The target is a bacterial STAS domain-containing protein: MTAALTWEKQGETLALNGELDRDTLLSFWNARQQQMSAVQTVDVSGLSHVDSAGLAMLVRLRGERPEAPFVLSGVSANLQMLMSLYGVEFEFSQNA

The starting binder is a nanobody, numbered sequentially along its chain: EVQLLESGGGEVQPGGSLRLSCAASGFTISKSFMSWYRQAPGKQREWVSTITLLGRTHYAESVKGRFTISRDNAKNTLYLQMSSLRAEDTAVYYCAARILVSSPGSFKRYWGQGTLVTVKP

All structures and binding effects here are computed predictions, and none has been measured.

## Step 1: Leu54 and Gly105

The binder's Leu54 rests against target Glu89, Phe90 and Glu91, while its Gly105 grazes target Thr41 and Ser93. Does p.Leu54Phe/p.Gly105Ser enhance binding?

No, it reduces predicted binding. Ser105 hydrogen-bonds to both neighbours, but Phe54 loses touch with Glu89. The ring may fit poorly, though either change could be responsible.

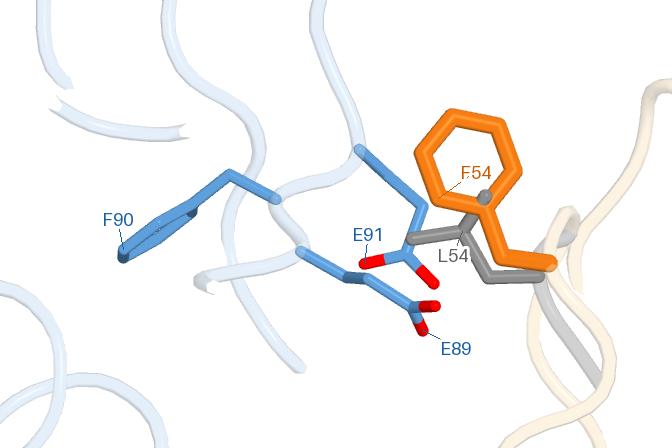
The p.Leu54Phe change, with the old side chain gray, the new one orange, and target Glu89, Phe90 and Glu91 blue. Dashes in these pictures mark polar contacts in a single prediction; some don't hold up in repeat predictions, and the text doesn't count them.

## Step 2: Leu53

The binder's Leu53 lies against target Glu91. Does the p.Leu53His variant bind less or more avidly than the baseline, our best design so far?

Far less avidly, the prediction says. No reliable bound structure emerges, so contacts cannot explain the loss.

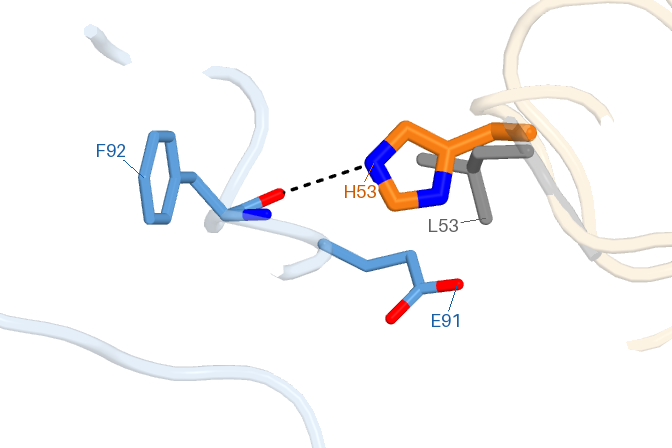
The p.Leu53His change beside target Glu91 and Phe92.

## Step 3: His58

The binder's His58 sits against Pro66 in a target loop. Would p.His58Tyr bind less well than the baseline?

Yes, it is predicted to bind less well. Tyrosine keeps Pro66 and also reaches target Pro69, so the added contact leaves the decline unexplained.

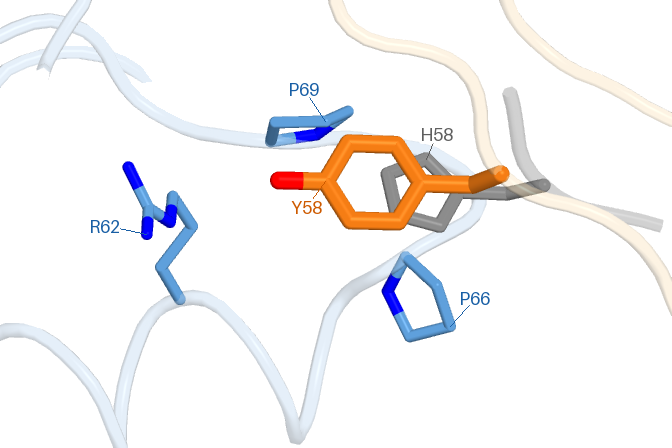
The p.His58Tyr change near target Arg62, Pro66 and Pro69.

## Step 4: Arg109

Arg109, in the binder's third binding loop (CDR3), only brushes target Ala68. How would binding shift with p.Arg109Gln?

It is expected to weaken. Glutamine makes no lasting contact. Arginine's positive charge may help from a distance, perhaps by attracting acidic target residues such as Glu67.

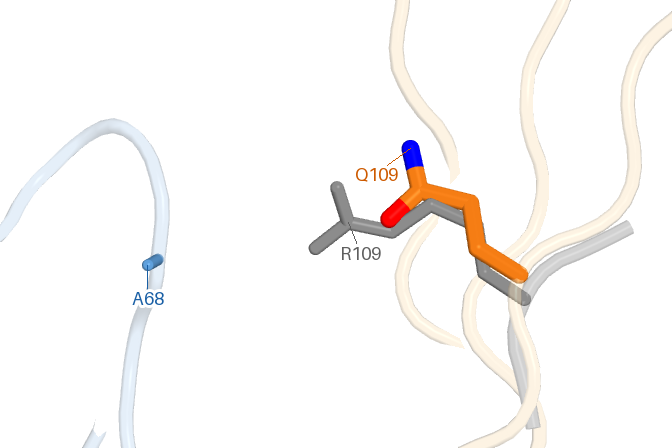
The p.Arg109Gln change with target Ala68.

## Step 5: Leu53

Back in the binder's CDR2, Leu53 leans on target Glu91. Does p.Leu53Met still hold onto the target as well as before?

Yes, and even better in the prediction, so it becomes the baseline. Met53 keeps that contact, and binder positions 53 and 54 both gain backbone hydrogen bonds to Glu91, although binder Thr52 stops packing against it. Flexible methionine may let the loop settle in a way that leucine and histidine do not.

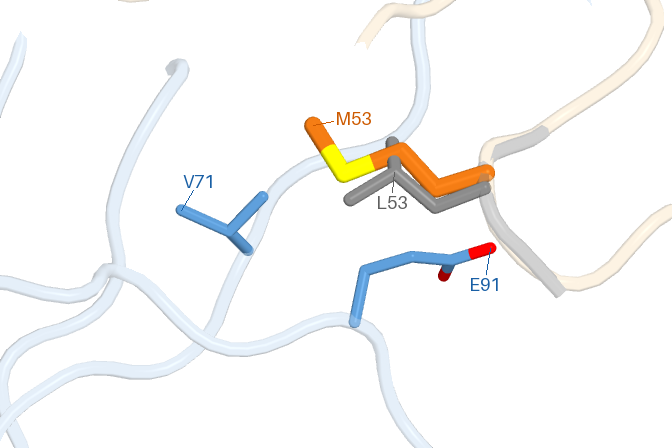
The p.Leu53Met change beside target Val71 and Glu91.

## Step 6: Arg98

The binder's Arg98, in CDR3, touches target Ala68 and hydrogen-bonds to target Gln40 and the Pro69 backbone. Would p.Arg98Lys strengthen the grip?

No, the predicted grip weakens sharply. Lysine keeps Gln40 but loses Ala68 and Pro69, and binder Tyr37 no longer packs against target Glu67. Charge alone seems insufficient: arginine's broad guanidinium group can bridge partners that lysine's single amine apparently cannot.

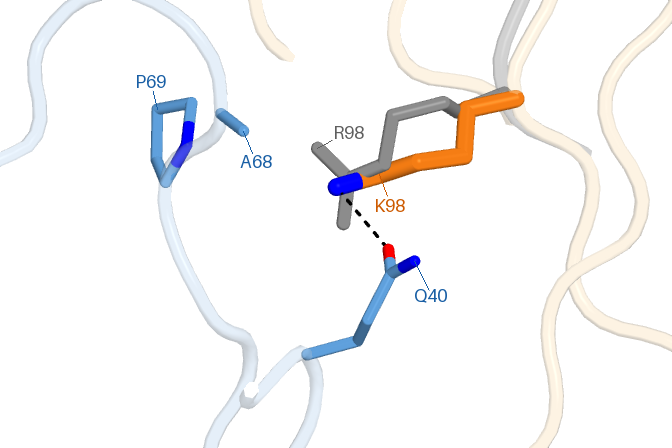
The p.Arg98Lys change among target Gln40, Ala68 and Pro69.

## Step 7: Arg109

In this baseline, binder Arg109 has no persistent contact with the target. Does p.Arg109Glu enhance binding?

No, it greatly reduces computed binding. Glutamate finds no partner either, and binder Arg98 loses its hydrogen bond to target Gln40. Removing the charge hurts and reversing it hurts more, which suggests an electrostatic role.

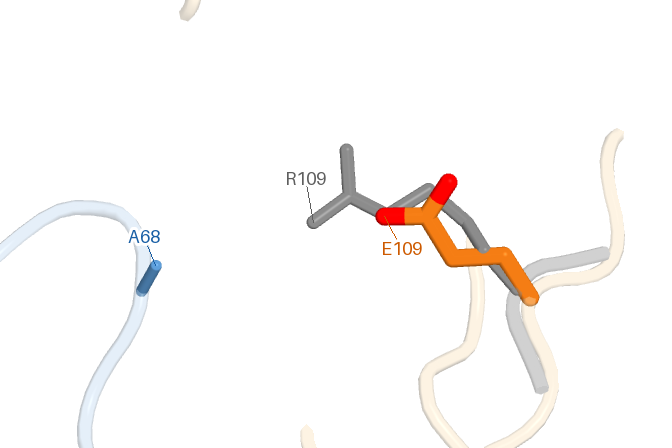
The p.Arg109Glu change with target Ala68.

## Step 8: Thr52 and Arg56

The binder's Thr52 hydrogen-bonds to target Glu91, and its Arg56 sits near target Arg62, another positive charge. Does p.Thr52Val/p.Arg56His bind less or more avidly than the baseline?

Far less avidly, as modelled, and without a dependable pose. Valine lacks the hydroxyl that bonds to Glu91, a plausible cost that cannot be separated from the histidine's effect.

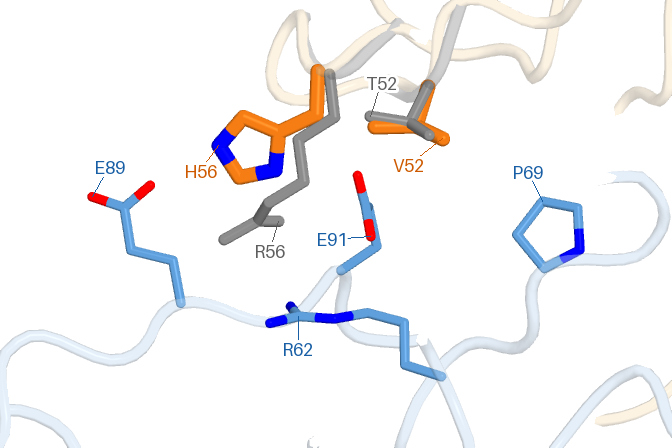
The p.Thr52Val/p.Arg56His changes near target Arg62, Pro69, Glu89 and Glu91.

## Step 9: Pro104

Pro104, in the binder's CDR3, has no regular partner on the target. Would p.Pro104Lys bind less well than the baseline?

No, it is predicted to bind better, and the change is kept. Lys104 only skims target Thr41, Ser73 and Ser93, but binder Ser103 gains a backbone hydrogen bond to Ser93, and binder Thr50 meets target Pro69. Removing proline's rigid ring may free the loop to approach.

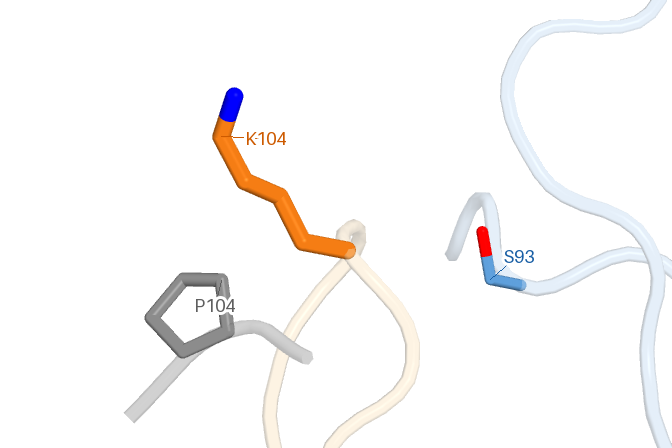
The p.Pro104Lys change near target Ser93, with the old binder laid onto the new pose.

## Step 10: Thr52 and Arg98

The binder's Thr52 touches target Pro69 and bonds to Glu91, while its Arg98 bridges target Gln40, Ala68 and Pro69. How would binding shift with p.Thr52Phe/p.Arg98Gln?

It is expected to weaken greatly. Phe52 spreads over target Arg62, Pro66, Pro69 and Glu91, and Gln98 touches Pro69, but both positions lose their hydrogen bonds. Binder Tyr37 and Thr50 also lose theirs to target Glu67. New bonds elsewhere, to target Pro66 and Gln40, apparently cannot compensate.

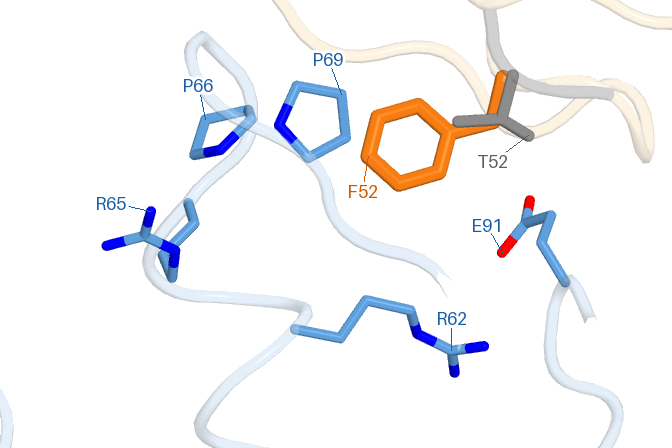
The p.Thr52Phe change among target Arg62, Pro66, Pro69 and Glu91.

## Step 11: Leu100

The binder's Leu100, in CDR3, rests on target Ser93. Does p.Leu100Ile hold on as well as before?

Yes, about as well in the prediction, and the baseline stays. Isoleucine keeps Ser93 and adds target Ala96, while binder Thr50 loses target Pro69. The two similar side chains seem to make an even trade.

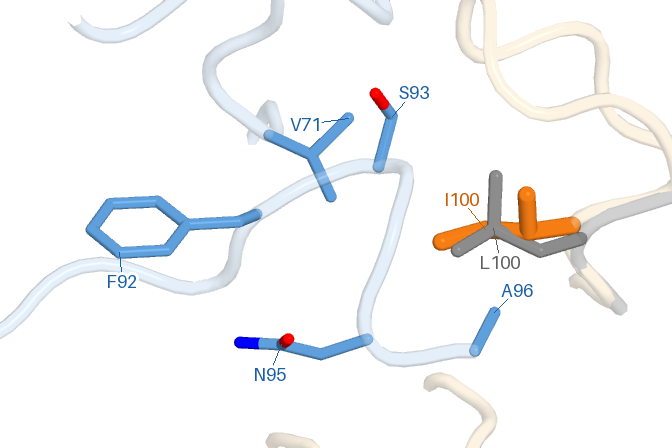
The p.Leu100Ile change near target Val71, Ser93 and Ala96.

## Step 12: Lys31

Lys31, in the binder's CDR1, makes no sustained target contact. Would p.Lys31Arg strengthen the grip?

No, predicted binding stays roughly where it is, and lysine remains. Arginine reaches Ala96, the target's terminal residue, which may be too mobile to offer much.

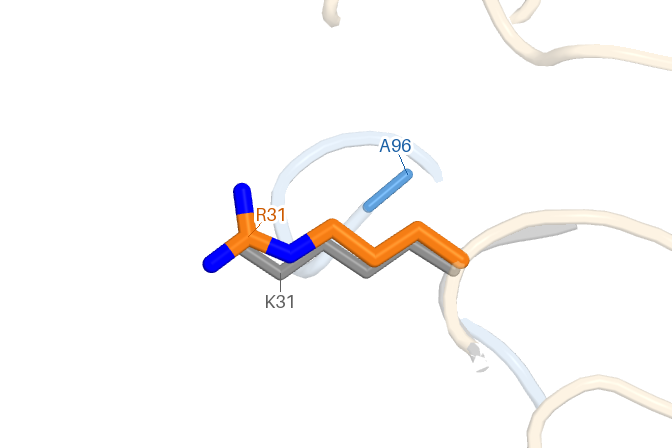
The p.Lys31Arg change beside target Ala96.

## Step 13: Leu54 and His58

The binder's Leu54 covers target Glu89, Phe90 and Glu91, and its His58 touches target Pro66. Does p.Leu54Ile/p.His58Asn enhance binding?

Yes, it enhances predicted binding, and both changes join the baseline. Ile54 covers the same residues, while Asn58 adds a hydrogen bond to the Pro66 backbone. Binder positions 53 and 54 give up their backbone bonds to Glu91, but Met53 now packs against target Val71 and Thr52 against Glu91. A small amide may suit the exposed backbone, though neither change can take the credit alone.

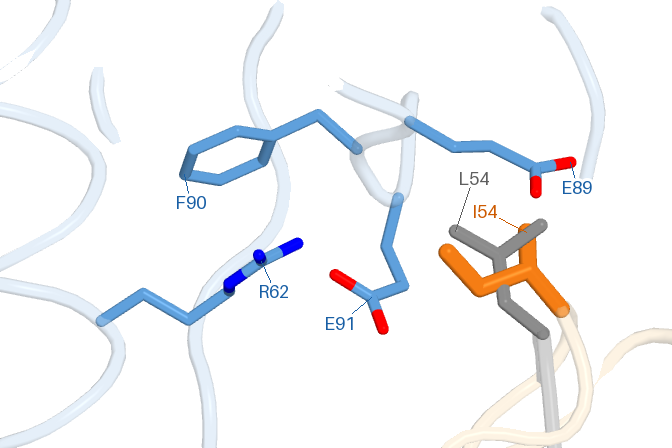
The p.Leu54Ile change with target Arg62, Glu89, Phe90 and Glu91.

## Step 14: Lys104

The binder's Lys104 now lightly brushes target Thr13 and Thr41. Does p.Lys104Gln bind less or more avidly than the baseline?

About equally avidly, as computed, so lysine stays. Gln104 makes a backbone hydrogen bond to Thr13. The tie suggests that the earlier gain owes more to losing proline than to adding charge.

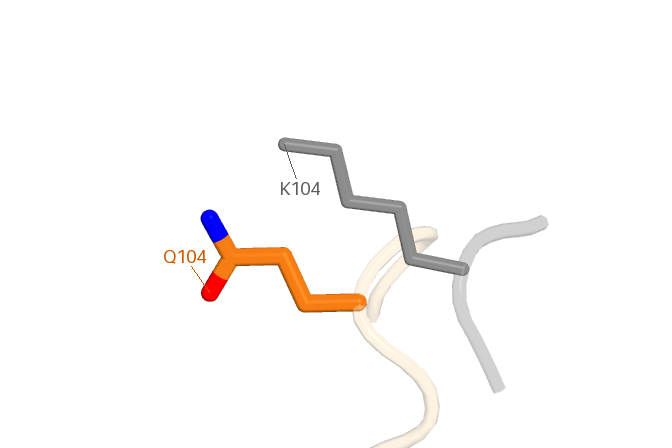
The p.Lys104Gln change, with no target residue close enough to draw.

## Step 15: Ile54 and Arg98

The binder's Ile54 lies along target Glu89 to Glu91, and its Arg98 holds target Gln40, Ala68 and Pro69. Would p.Ile54Arg/p.Arg98His bind less well than the baseline?

Yes, far less well in the prediction, with no trustworthy structure to inspect. Losing Arg98 is a likely cause, given step 6, but the new charge at 54 could contribute.

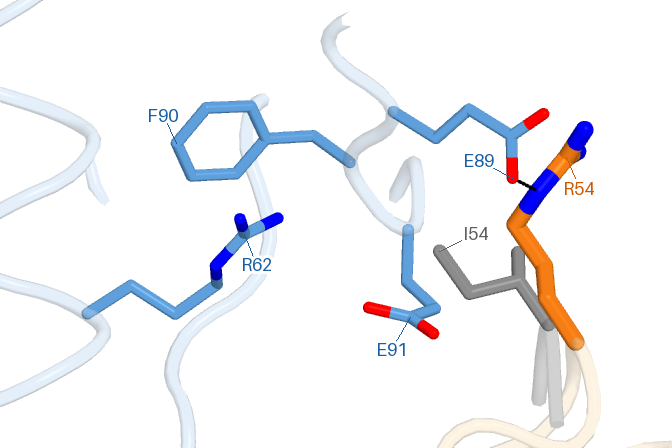
The p.Ile54Arg change near target Arg62, Glu89, Phe90 and Glu91.

## Step 16: Thr52 and Arg56

The binder's Thr52 hydrogen-bonds to target Glu91. Its Arg56 now forms a salt bridge with that glutamate while resting against target Arg62. How would binding shift with p.Thr52Gln/p.Arg56Asn?

It is predicted to weaken. Gln52 touches target Pro69, and Asn56 has no stable partner. Binder positions 53 and 54 regain their backbone bonds to Glu91 but lose target Val71 and Phe90. Giving up the side-chain bonds to Glu91 probably outweighs any relief from repulsion between the arginines.

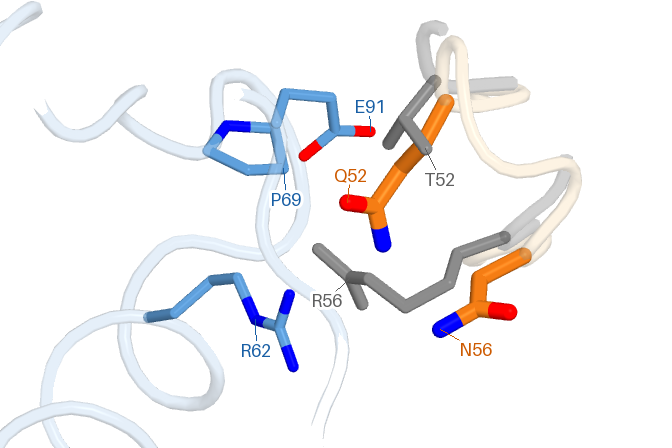
The p.Thr52Gln/p.Arg56Asn changes with target Arg62, Pro69 and Glu91.

## Step 17: Phe33 and Thr50

The binder's Phe33 nestles against target Pro69, Val71 and Glu91, and its Thr50 bonds to the backbone of target Glu67. Does p.Phe33Trp/p.Thr50Tyr hold on as well as before?

No, its predicted hold is far weaker, and its placement is uncertain. Two larger side chains may overcrowd the middle of the interface.

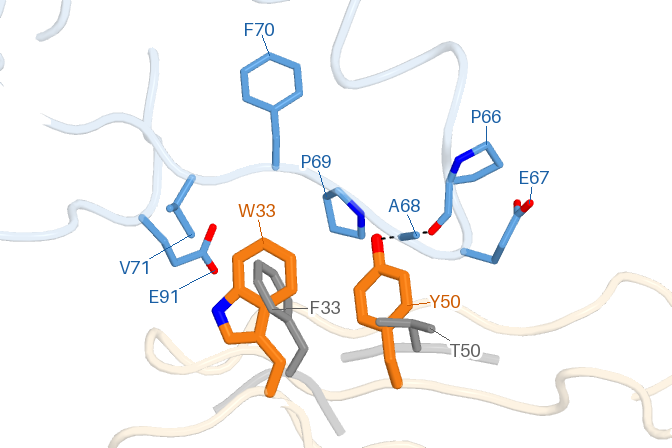
The p.Phe33Trp/p.Thr50Tyr changes beside target Pro66 through Val71 and Glu91.

## Step 18: Ser35

The binder's Ser35, in CDR1, just reaches target Glu67. Would p.Ser35His strengthen the grip?

No, modelled binding stays about level, and serine remains. Histidine grazes target Glu67 and Pro69. Binder Phe33 gains target Phe70 and binder Thr52 gains Pro69, perhaps offsetting the hydrogen bonds to Glu67 that binder Tyr37 and Thr50 lose.

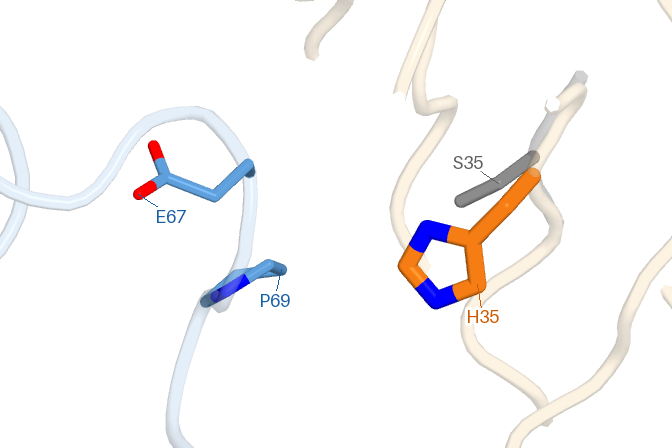
The p.Ser35His change near target Glu67 and Pro69.

## Step 19: Arg98

The binder's Arg98 still links target Gln40 to the Pro69 backbone while touching Ala68. Does p.Arg98Tyr enhance binding?

No, it reduces predicted binding severely. Tyrosine keeps only Ala68, although binder Phe107 gains a backbone bond to Gln40. Like lysine and glutamine, it seems unable to reproduce arginine's bridge.

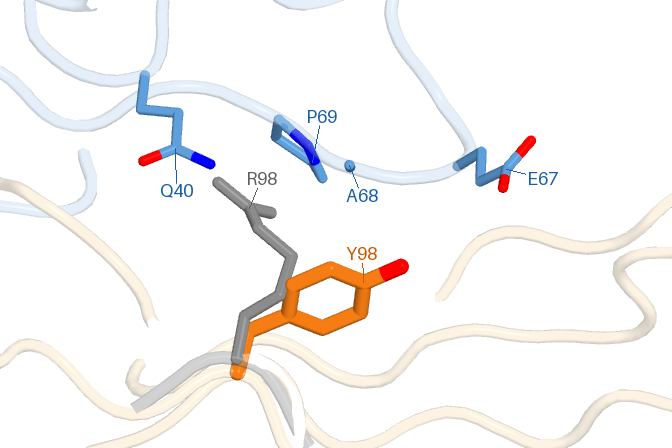
The p.Arg98Tyr change among target Gln40, Glu67, Ala68 and Pro69.

## What this target wants

The best design carries p.Leu53Met/p.Leu54Ile/p.His58Asn/p.Pro104Lys and is predicted to bind far better than the start: EVQLLESGGGEVQPGGSLRLSCAASGFTISKSFMSWYRQAPGKQREWVSTITMIGRTNYAESVKGRFTISRDNAKNTLYLQMSSLRAEDTAVYYCAARILVSSKGSFKRYWGQGTLVTVKP

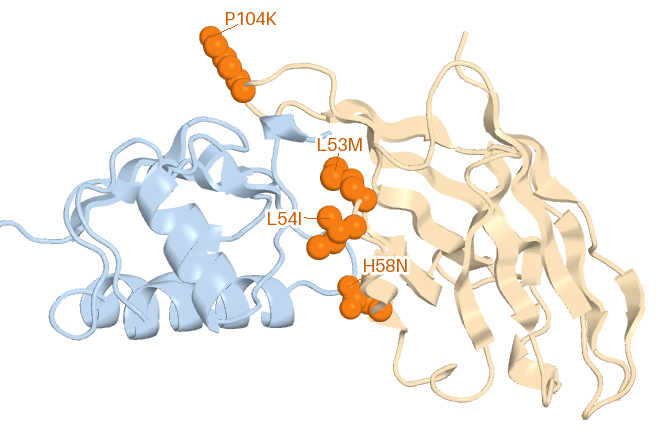
The final complex, with the target pale blue, the binder pale orange and the side chains that differ from the start as orange spheres.

The predictions favor a binder that grips two target stretches, Pro66 to Val71 and Glu89 to Glu91. Along the first, the clearest requirement is the binder's Arg98, which ties the target's backbone to its Gln40. Binder Phe33, Trp47 and Phe107 supply aromatic packing, while Tyr37, Thr50 and Asn58 supply hydrogen bonds.

Around target Glu91, the favored binder offers a small hydroxyl at 52, flexible methionine at 53, an aliphatic side chain at 54 and arginine at 56, though only position 53 is tested alone. In CDR3, the predictions prefer a flexible residue to proline at 104, and a positive charge at 109.

They disfavor replacing Arg98, putting an acid at 109, and introducing histidine at 53 or tyrosine at 58. Paired changes also caution against bulkier rings at 33, 50, 52 and 54. Extra contacts at the rim, as from binder positions 31 and 100, bring little predicted benefit.